User: What is the most distinctive residue at this site on the TRASH domain-containing protein?

Advisor: A glutamate near the end of a target helix, where the starting antibody Fv gathers its first light-chain loop. All structures and binding effects here are computed, not measured.

User: These are the sequences, with each chain numbered sequentially rather than by an antibody scheme.

Target: MVENGMTVNVKFKEPRVIGECAGCGGEIVEGETIVEFPDGLMIHYDRYCAMAFCLESGERKTVWK

Starting Fv: VH: QVQLQESGPGLVKPSETLSLTCSVSGGSVRDHDWTWIRQPPGKGLEWVGYIRRSGRAYYNPSLKSRITISVAPSKNHFSLELTSMTAADTAVYYCARGEGPGSPAFEYWGQGTLVTVSS VL: DIVMTQSPVSLPVTPGEPASISCNSSQSLLRNKRTYNLDWYLQKPGQSPKLMIYLVFIRSFGVPDRFSGSGSGTDFTLKISRVEAEDVGVYYCMQNLKNSYTFGPGTRVDIK

The two are predicted to dock like this:
């Protein structure tokens, strides 16, 4: 496939998928930093996935001032 | 600081294949999922597809048979190929990614590149 | 496929006025138990889109407090408590449930 001749140097290998983020539902790959919880759930170490996991696990409420 | 820059032809003939490249600086293309979004002139945004770090790609069902998204880690690029171009494919094409590796909320966008399909 | 709609199509505003933009999806955007996969973007004239709100409620970095999001199920709202001139542009909601994403058609906010 001449139109797909994008692999000039095949030194890069795609990292292995080791799990799924409980925050965003995306891939967790070998070598990255995650947060692991006591029940074995993992999330990416970033703001989106932390907020997604918190909102999924808890109930968002407004409380009295 | 992460920067994304689209490049490719501004003009494509009908029935031909569009090839676009997004150059990534300030980070590695290996560390995130990558997304293409387009916007026909005067119209709204349309998600084209994305590719995960595993190499698995997901495409807009209306375009699915014509799309290929791929990553070239050695050049720190990712690309879009869209076959059988028609006037309906005239649009500004954006590359984008989330803040986190798989975040589907696109914090970073390229400036966009206009692709015109001559009728 | 999830169909997204927005209302109004065009929203003329006077600076200092509140503004409210609705987004509706053809099916629930619930991922699992409580999280809805709905984000908001602003595209100012001549610019790339900018993420404003994610996960229905959460302001992206640098987004002022006057922007807030609400909703659940299939109905979502972006509110601007006091519109400023810099807020003009087209607002898009986007669903990102699962692996196929869809933008709404947009709401144009203009000063007038």
């Amino acid at each position: 496939m001449v139109e797909n001749g994008m692999t000039v140097n095949v030194k890069f290998k795609e990292p292995r998928v080791i799990g799924e983020c409980a925050g965003c539902g995306g891939e967790i790959v070998e070598g990255e930093t995650i947060v692991e919880f006591p029940d074995g759930l993992m999330i990416h170490y970033d703001r989106y996935c932390a907020m997604a996991f918190c909102l999924e696990s808890g109930e968002r409420k407004t409380v009295w001032k | 600081q992460v920067q994304l820059q689209e490049s490719g032809p501004g003009l494509v003939k009908p029935s031909e294949t569009l090839s676009l490249t997004c150059s990534v600086s300030g980070g590695s293309v290996r560390d995130h999922d990558w997304t293409w979004i387009r916007q026909p002139p005067g119209k709204g945004l349309e998600w084209v597809g994305y590719i995960r770090r595993s190499g698995r790609a997901y495409y807009n069902p209306s375009l699915k048979s014509r799309i290929t998204i791929s990553v070239a880690p050695s050049k720190n690029h990712f690309s879009l190929e869209l076959t059988s171009m028609t006037a309906a494919d005239t649009a500004v094409y954006y590359c984008a990614r989330g803040e986190g590796p798989g975040s589907p909320a696109f914090e970073y966008w390229g400036q966009g590149t206009l692709v015109t399909v001559s009728s | 496929d999830i169909v997204m709609t927005q209302s109004p199509v065009s929203l003329p505003v006077t600076p200092g006025e509140p503004a409210s933009i609705s987004c509706n999806s053809s099916q629930s955007l619930l991922r699992n138990k409580r999280t809805y996969n709905l984000d908001w973007y602003l595209q100012k004239p001549g610019q790339s889109p900018k993420l404003m709100i994610y996960l229905v409620f959460i302001r992206s970095f640098g987004v002022p407090d006057r922007f807030s999001g609400s909703g659940s199920g299939t109905d979502f709202t972006l509110k601007i408590s006091r519109v400023e001139a810099e807020d003009v542009g087209v607002y898009y909601c986007m669903q990102n449930l699962k692996n196929s994403y869809t933008f709404g058609p947009g709401t144009r906010v203009d000063i007038k």

What happens with heavy-chain arginine 52 to tyrosine and glycine 100 to arginine, plus light-chain threonine 35 to serine?

Advisor: This mutant is a poorer predicted binder than the start. Tyr52 and Arg100 add packing against target Gly26 and Asp46. Ser35 still hydrogen-bonds to that glutamate, Glu56, but loses the target's Ala52 backbone, and packing on target Tyr48 thins.

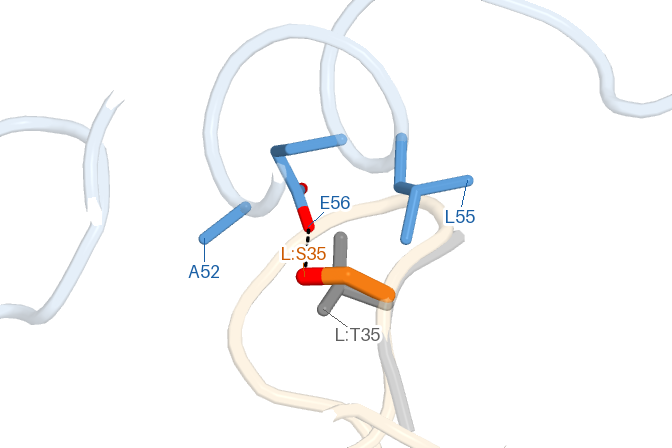
Light-chain threonine 35 to serine beside target Ala52, Leu55 and Glu56, with the old side chain gray, the new orange and the target blue. Dashes in these pictures mark polar contacts in a single prediction; some don't hold up in repeat predictions, and the text doesn't count them.

User: And heavy-chain glycine 100 to aspartate, with light-chain arginine 31 to lysine and asparagine 32 to glycine?

Advisor: The predicted effect is negative, with no reliable placement. The original Arg31 hydrogen-bonds to the target backbone at Ala22 and Gly23, and Asn32 to target Glu56. Glycine removes that side chain, and Asp100 might repel target Asp46.

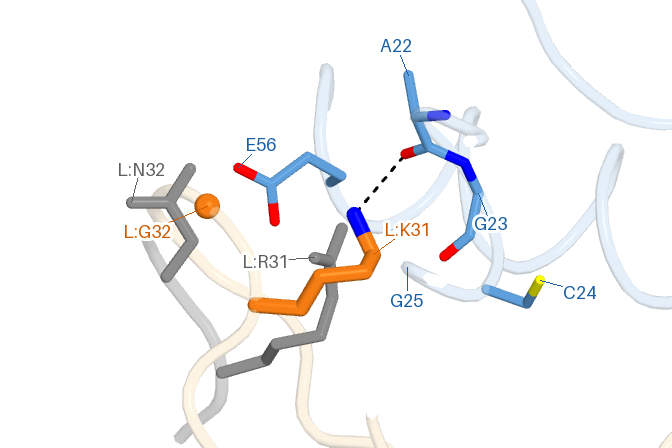
Light-chain arginine 31 to lysine and asparagine 32 to glycine near target Ala22, Gly23 and Glu56.

User: What about heavy-chain arginine 52 to lysine, with light-chain leucine 55 to tyrosine and phenylalanine 57 to alanine?

Advisor: It scores far below the start, and its position is uncertain. Light-chain Leu55 normally nestles among target Tyr48, Met51, Ala52 and Leu55, where tyrosine may fit badly. Alanine also lacks the ring that rests on target Arg60.

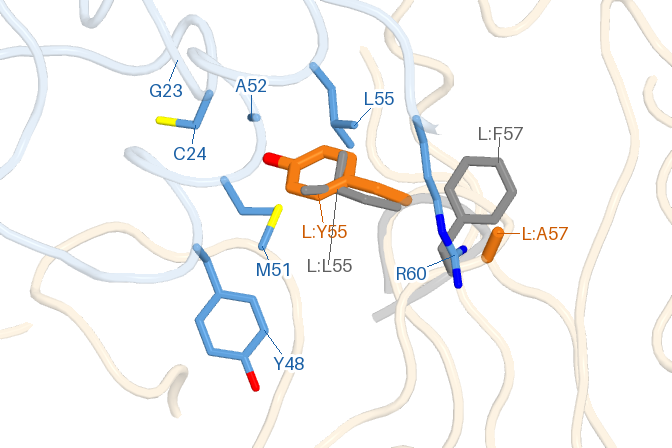
Light-chain leucine 55 to tyrosine and phenylalanine 57 to alanine near target Tyr48, Met51, Leu55 and Arg60.

User: Heavy-chain serine 54 to tyrosine with light-chain arginine 34 to tryptophan?

Advisor: That gives a poorer predicted binder. Tyr54 reaches target Pro15 and still bonds to Glu27, though no longer through its backbone. Trp34 lies along the target but gives up hydrogen bonds to Glu56 and Ser57, which packing apparently cannot replace.

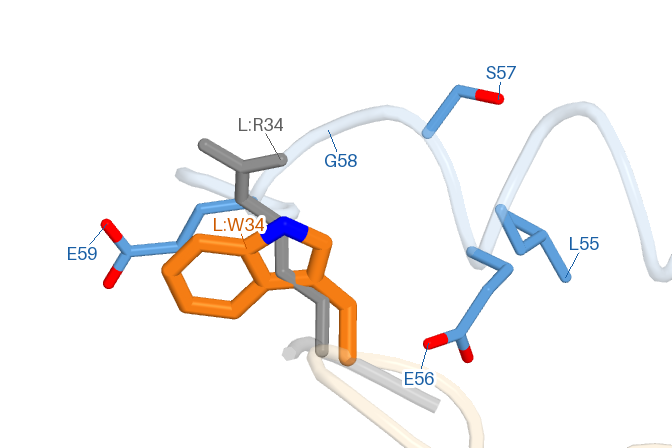
Light-chain arginine 34 to tryptophan beside target Glu56, Ser57, Gly58 and Glu59.

User: How about heavy-chain arginine 30 to valine, arginine 52 to histidine and arginine 53 to tyrosine?

Advisor: The predicted effect is strongly negative, and no dependable pose emerges. Tyrosine cannot reproduce Arg53's salt bridge to target Glu32, and shedding so much positive charge probably suits this acidic patch poorly.

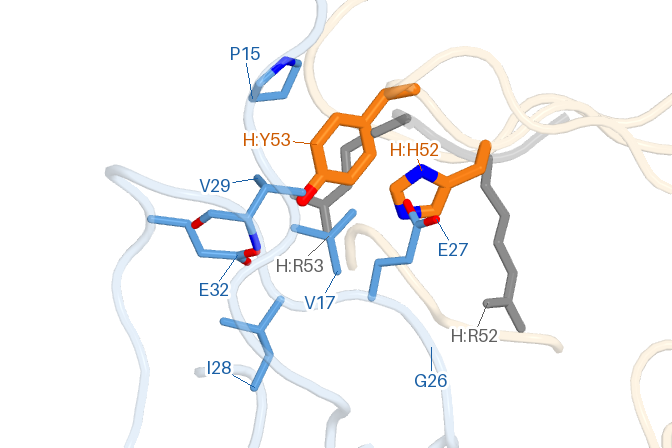
Heavy-chain arginine 53 to tyrosine and arginine 52 to histidine, overlaid on the earlier pose near target Glu27, Val29 and Glu32.

User: Heavy-chain arginine 53 to leucine and glycine 100 to serine?

Advisor: This scores below the start. Ser100 gains a hydrogen bond to target Asp46, but Leu53 holds nothing steadily. The pose shifts and heavy-chain Arg52 takes over the bridge to target Glu32, suggesting that this carboxylate favors a positive partner.

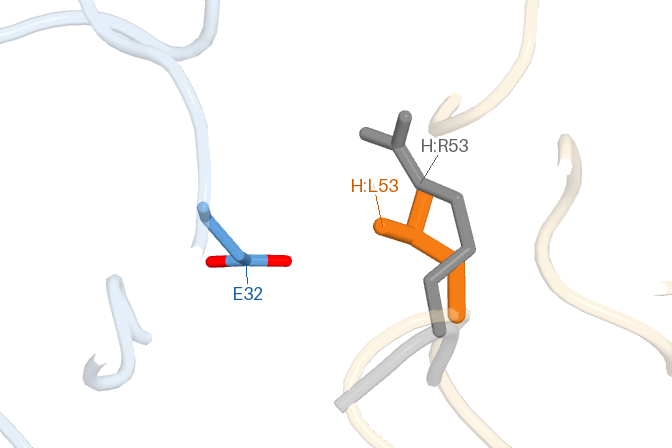
Heavy-chain arginine 53 to leucine near target Glu32, with the old binder overlaid on the new pose.

User: What if heavy-chain glycine 100 to serine accompanies light-chain leucine 55 to histidine and phenylalanine 57 to alanine?

Advisor: The mutant is a much poorer predicted binder, without a trustworthy pose. Polar histidine may suit the hydrophobic helix face badly, though the lost Phe57 ring could equally matter.

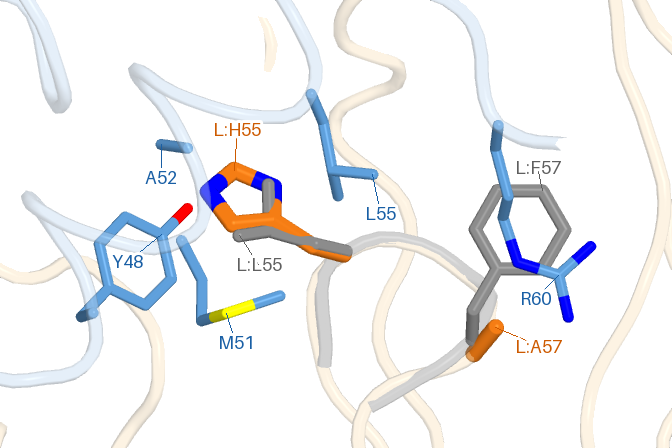
Light-chain leucine 55 to histidine and phenylalanine 57 to alanine, overlaid on the earlier pose near target Tyr48, Met51 and Arg60.

User: Heavy-chain serine 54 to tryptophan and glycine 100 to leucine, with light-chain phenylalanine 57 to methionine?

Advisor: It falls far below the start and cannot be placed with confidence. Tryptophan may crowd the spot where Ser54 bonds to target Glu27, but no replacement can be singled out.

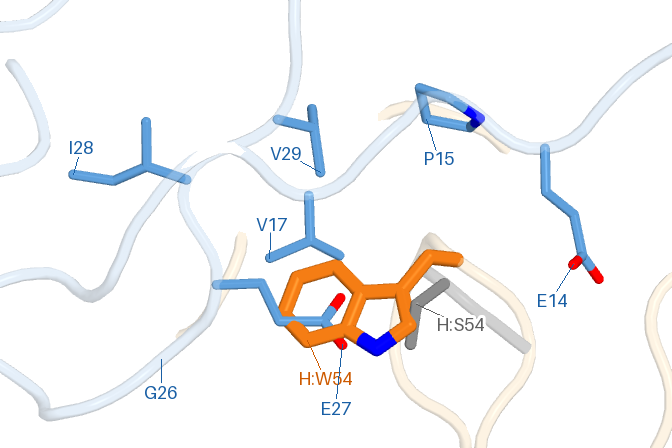
Heavy-chain serine 54 to tryptophan, overlaid on the earlier pose near target Pro15 and Glu27.

User: And heavy-chain arginine 53 to lysine with light-chain asparagine 37 to arginine?

Advisor: This is a better predicted binder and becomes the current lead, carrying both replacements forward. Lys53 keeps the bridge to target Glu32 despite losing hydrogen bonds to Glu27 and His44. Where Asn37 only grazed target Tyr48, the longer arginine bonds to Gly23's backbone. Light-chain Arg31 leaves that backbone for a salt bridge with target Glu20, so the gain may reflect better distributed positive groups.

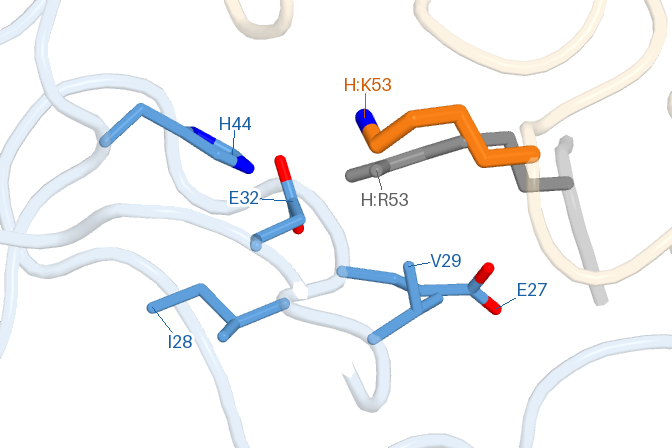
Heavy-chain arginine 53 to lysine beside target Glu27, Val29, Glu32 and His44.

User: From there, heavy-chain serine 54 to glycine, with light-chain arginine 34 to lysine and phenylalanine 57 to leucine?

Advisor: The predicted effect is strongly negative. Gly54 holds target Glu27 only through its backbone, Lys34 drops the bond to target Glu56's backbone, and Leu57 loses target Leu55. These modest losses do not fully explain the fall.

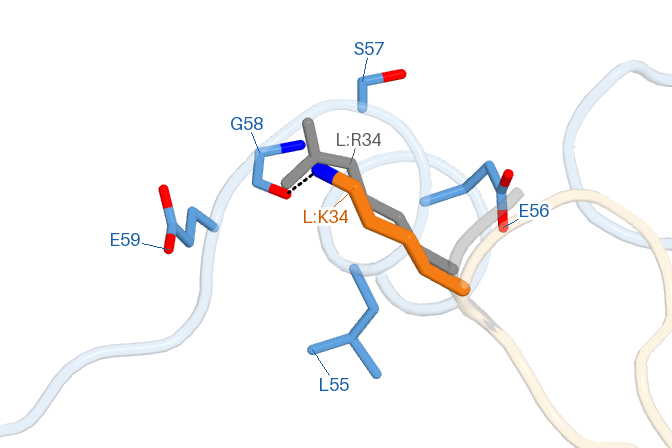
Light-chain arginine 34 to lysine beside target Glu56 and Gly58.

User: Light-chain arginine 37 to leucine and phenylalanine 57 to tryptophan?

Advisor: This scores far below the current lead, with a shifted pose. Trp57 keeps phenylalanine's partners, while Leu37 touches target Cys24 but cannot donate the hydrogen bond to Gly23, a plausible cause.

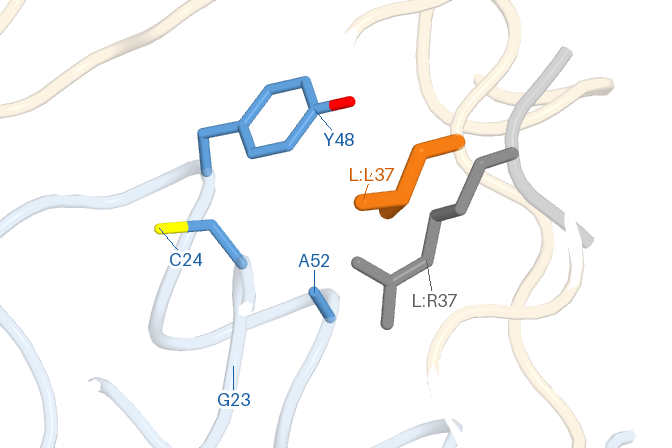
Light-chain arginine 37 to leucine beside target Gly23 and Cys24.

User: Heavy-chain arginine 52 to proline and glycine 55 to leucine?

Advisor: The predicted effect is neutral, so the current lead stays. Proline rests on target Glu27 as arginine does, and position 55 still only brushes target Glu14. Arg52's charge seems dispensable here.

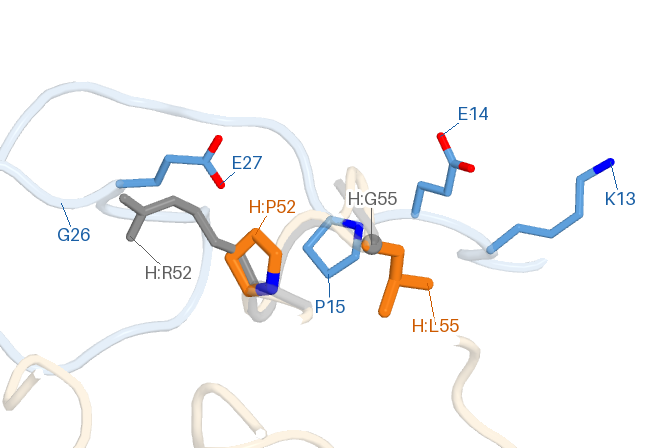
Heavy-chain arginine 52 to proline and glycine 55 to leucine near target Glu14 and Glu27.

User: What of heavy-chain arginine 52 to asparagine, glycine 55 to tyrosine and serine 103 to tryptophan?

Advisor: The result is a far poorer predicted binder whose placement is unresolved. Ser103 sits against target Tyr48, where tryptophan may lack room, although the other replacements could contribute.

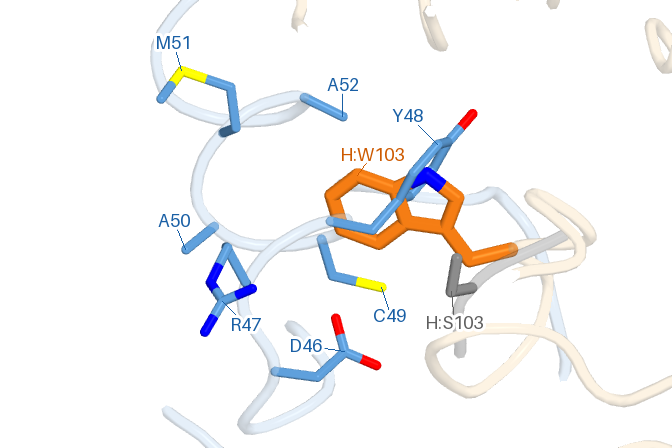
Heavy-chain serine 103 to tryptophan, overlaid on the earlier pose near target Asp46 and Tyr48.

User: Heavy-chain glycine 102 to tyrosine and alanine 105 to isoleucine, with light-chain arginine 37 to isoleucine?

Advisor: It scores below the current lead. Tyr102 trades a backbone hydrogen bond to target Asp46 for packing on Cys24, His44, Asp46 and Cys49, and Ile105 stays on target Tyr48. Ile37 loses the bond to target Gly23, again hinting at its value.

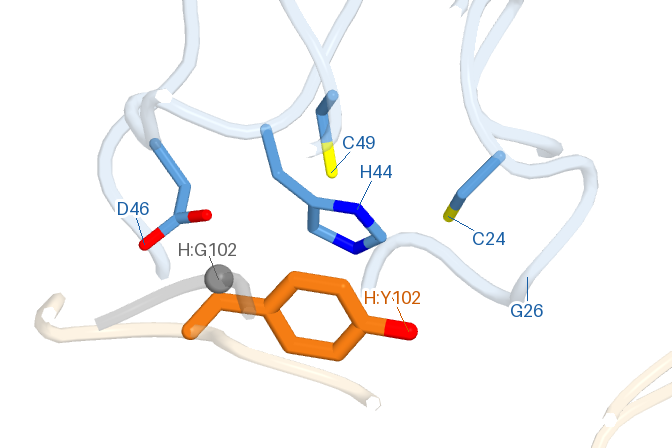
Heavy-chain glycine 102 to tyrosine near target Cys24, His44, Asp46 and Cys49, with the old binder overlaid on the new pose.

User: Heavy-chain glycine 55 to proline, with light-chain lysine 33 to phenylalanine and tyrosine 54 to alanine?

Advisor: The predicted effect is sharply negative, leaving the pose in doubt. Alanine removes the ring lying against target Tyr48. Lys33 binds target Glu56 through its backbone, so phenylalanine's effect is unclear, and proline might distort the heavy-chain loop.

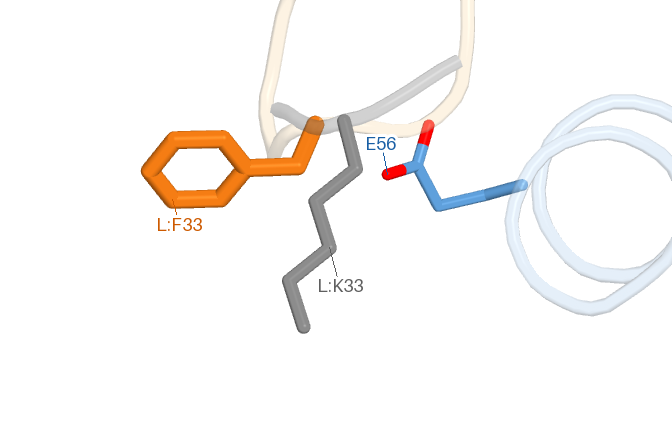
Light-chain lysine 33 to phenylalanine, overlaid on the earlier pose near target Glu56.

User: Heavy-chain arginine 52 to serine and glycine 102 to serine, with light-chain threonine 35 to serine?

Advisor: This mutant scores above the current lead and succeeds it, with all three replacements kept. Ser52 hydrogen-bonds to target Glu27, where arginine only packed, and the neighboring Lys53 and Ser54 also gain bonds to that residue. Ser102 loses glycine's bond to target Asp46, while Ser35 preserves threonine's contacts. The Glu27 network is a likely explanation, though no replacement is tested alone.

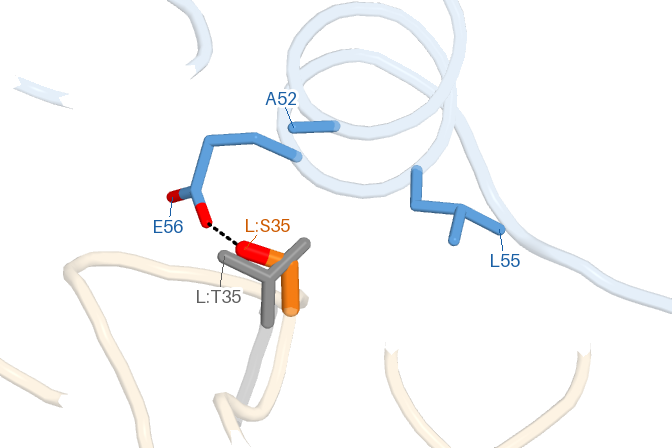
Light-chain threonine 35 to serine beside target Ala52, Leu55 and Glu56.

User: Light-chain arginine 31 to histidine and tyrosine 54 to aspartate?

Advisor: That is a poorer predicted binder than the current lead. Asp54 still touches target Tyr48, but the shorter, mostly neutral His31 forfeits the salt bridge to target Glu20.

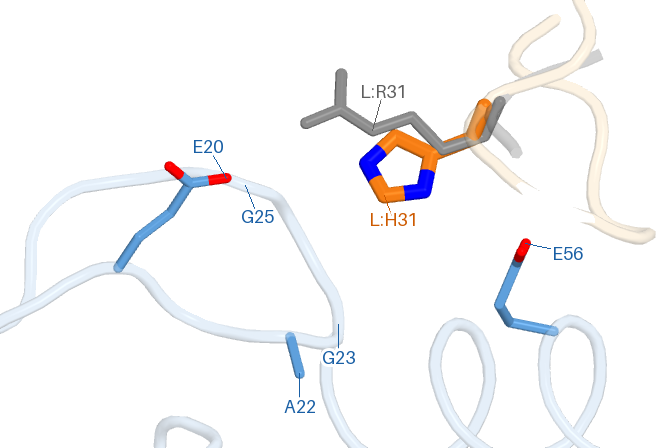
Light-chain arginine 31 to histidine near target Glu20, Ala22 and Gly23.

User: Light-chain lysine 33 to histidine, arginine 34 to valine and arginine 37 to methionine?

Advisor: It scores far below the current lead. His33 keeps its backbone bond to target Glu56, but Val34 swaps hydrogen bonds to Glu56 and Ser57 for packing on target Leu55. Met37 loses target Gly23, and Arg31 returning there apparently does not compensate.

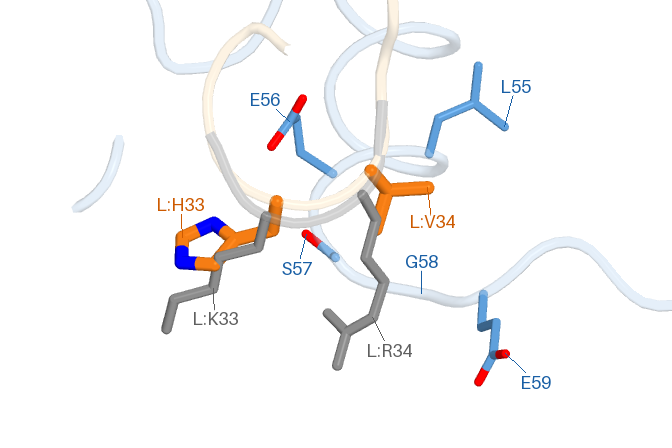
Light-chain arginine 34 to valine and lysine 33 to histidine beside target Leu55, Glu56 and Ser57.

User: Which design is best overall?

Advisor: The one with heavy-chain Ser52, Lys53 and Ser102 and light-chain Ser35 and Arg37. It is a far better predicted binder than the start, with a confidently modelled interface.

Final Fv: VH: QVQLQESGPGLVKPSETLSLTCSVSGGSVRDHDWTWIRQPPGKGLEWVGYISKSGRAYYNPSLKSRITISVAPSKNHFSLELTSMTAADTAVYYCARGEGPSSPAFEYWGQGTLVTVSS VL: DIVMTQSPVSLPVTPGEPASISCNSSQSLLRNKRSYRLDWYLQKPGQSPKLMIYLVFIRSFGVPDRFSGSGSGTDFTLKISRVEAEDVGVYYCMQNLKNSYTFGPGTRVDIK

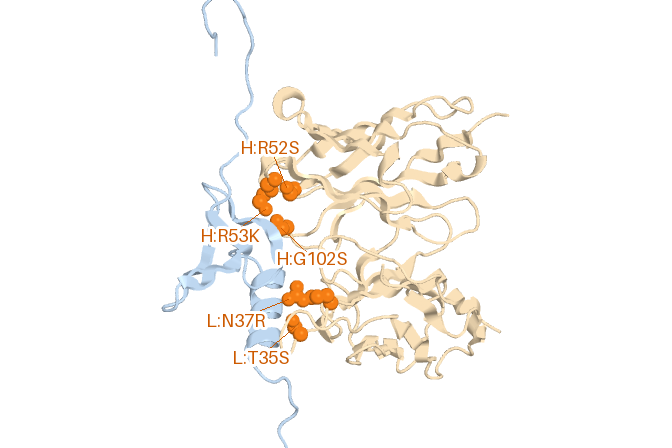
The final complex, with the target pale blue, the binder pale orange and side chains differing from the start as orange spheres.

User: So what does this target want?

Advisor: The predictions favor small hydroxyl side chains at heavy-chain 52 and 54 for target Glu27, and a positive one at 53 for Glu32. In the light chain, they favor arginines at 31, 34 and 37, serving target Glu20, the backbone around Glu56, and Gly23, with serine or threonine at 35 bonding to Glu56. The target's helix face around Tyr48 and Met51 suits light-chain Tyr54 and Leu55 and compact residues at heavy-chain 103 to 105, while light-chain Phe57 covers target Arg60.

They disfavor trading those polar contacts for hydrophobic bulk, putting large rings at heavy-chain 54 or 103, and replacing light-chain Leu55 or Phe57. Since replacements always come in groups, each single-position preference remains an inference.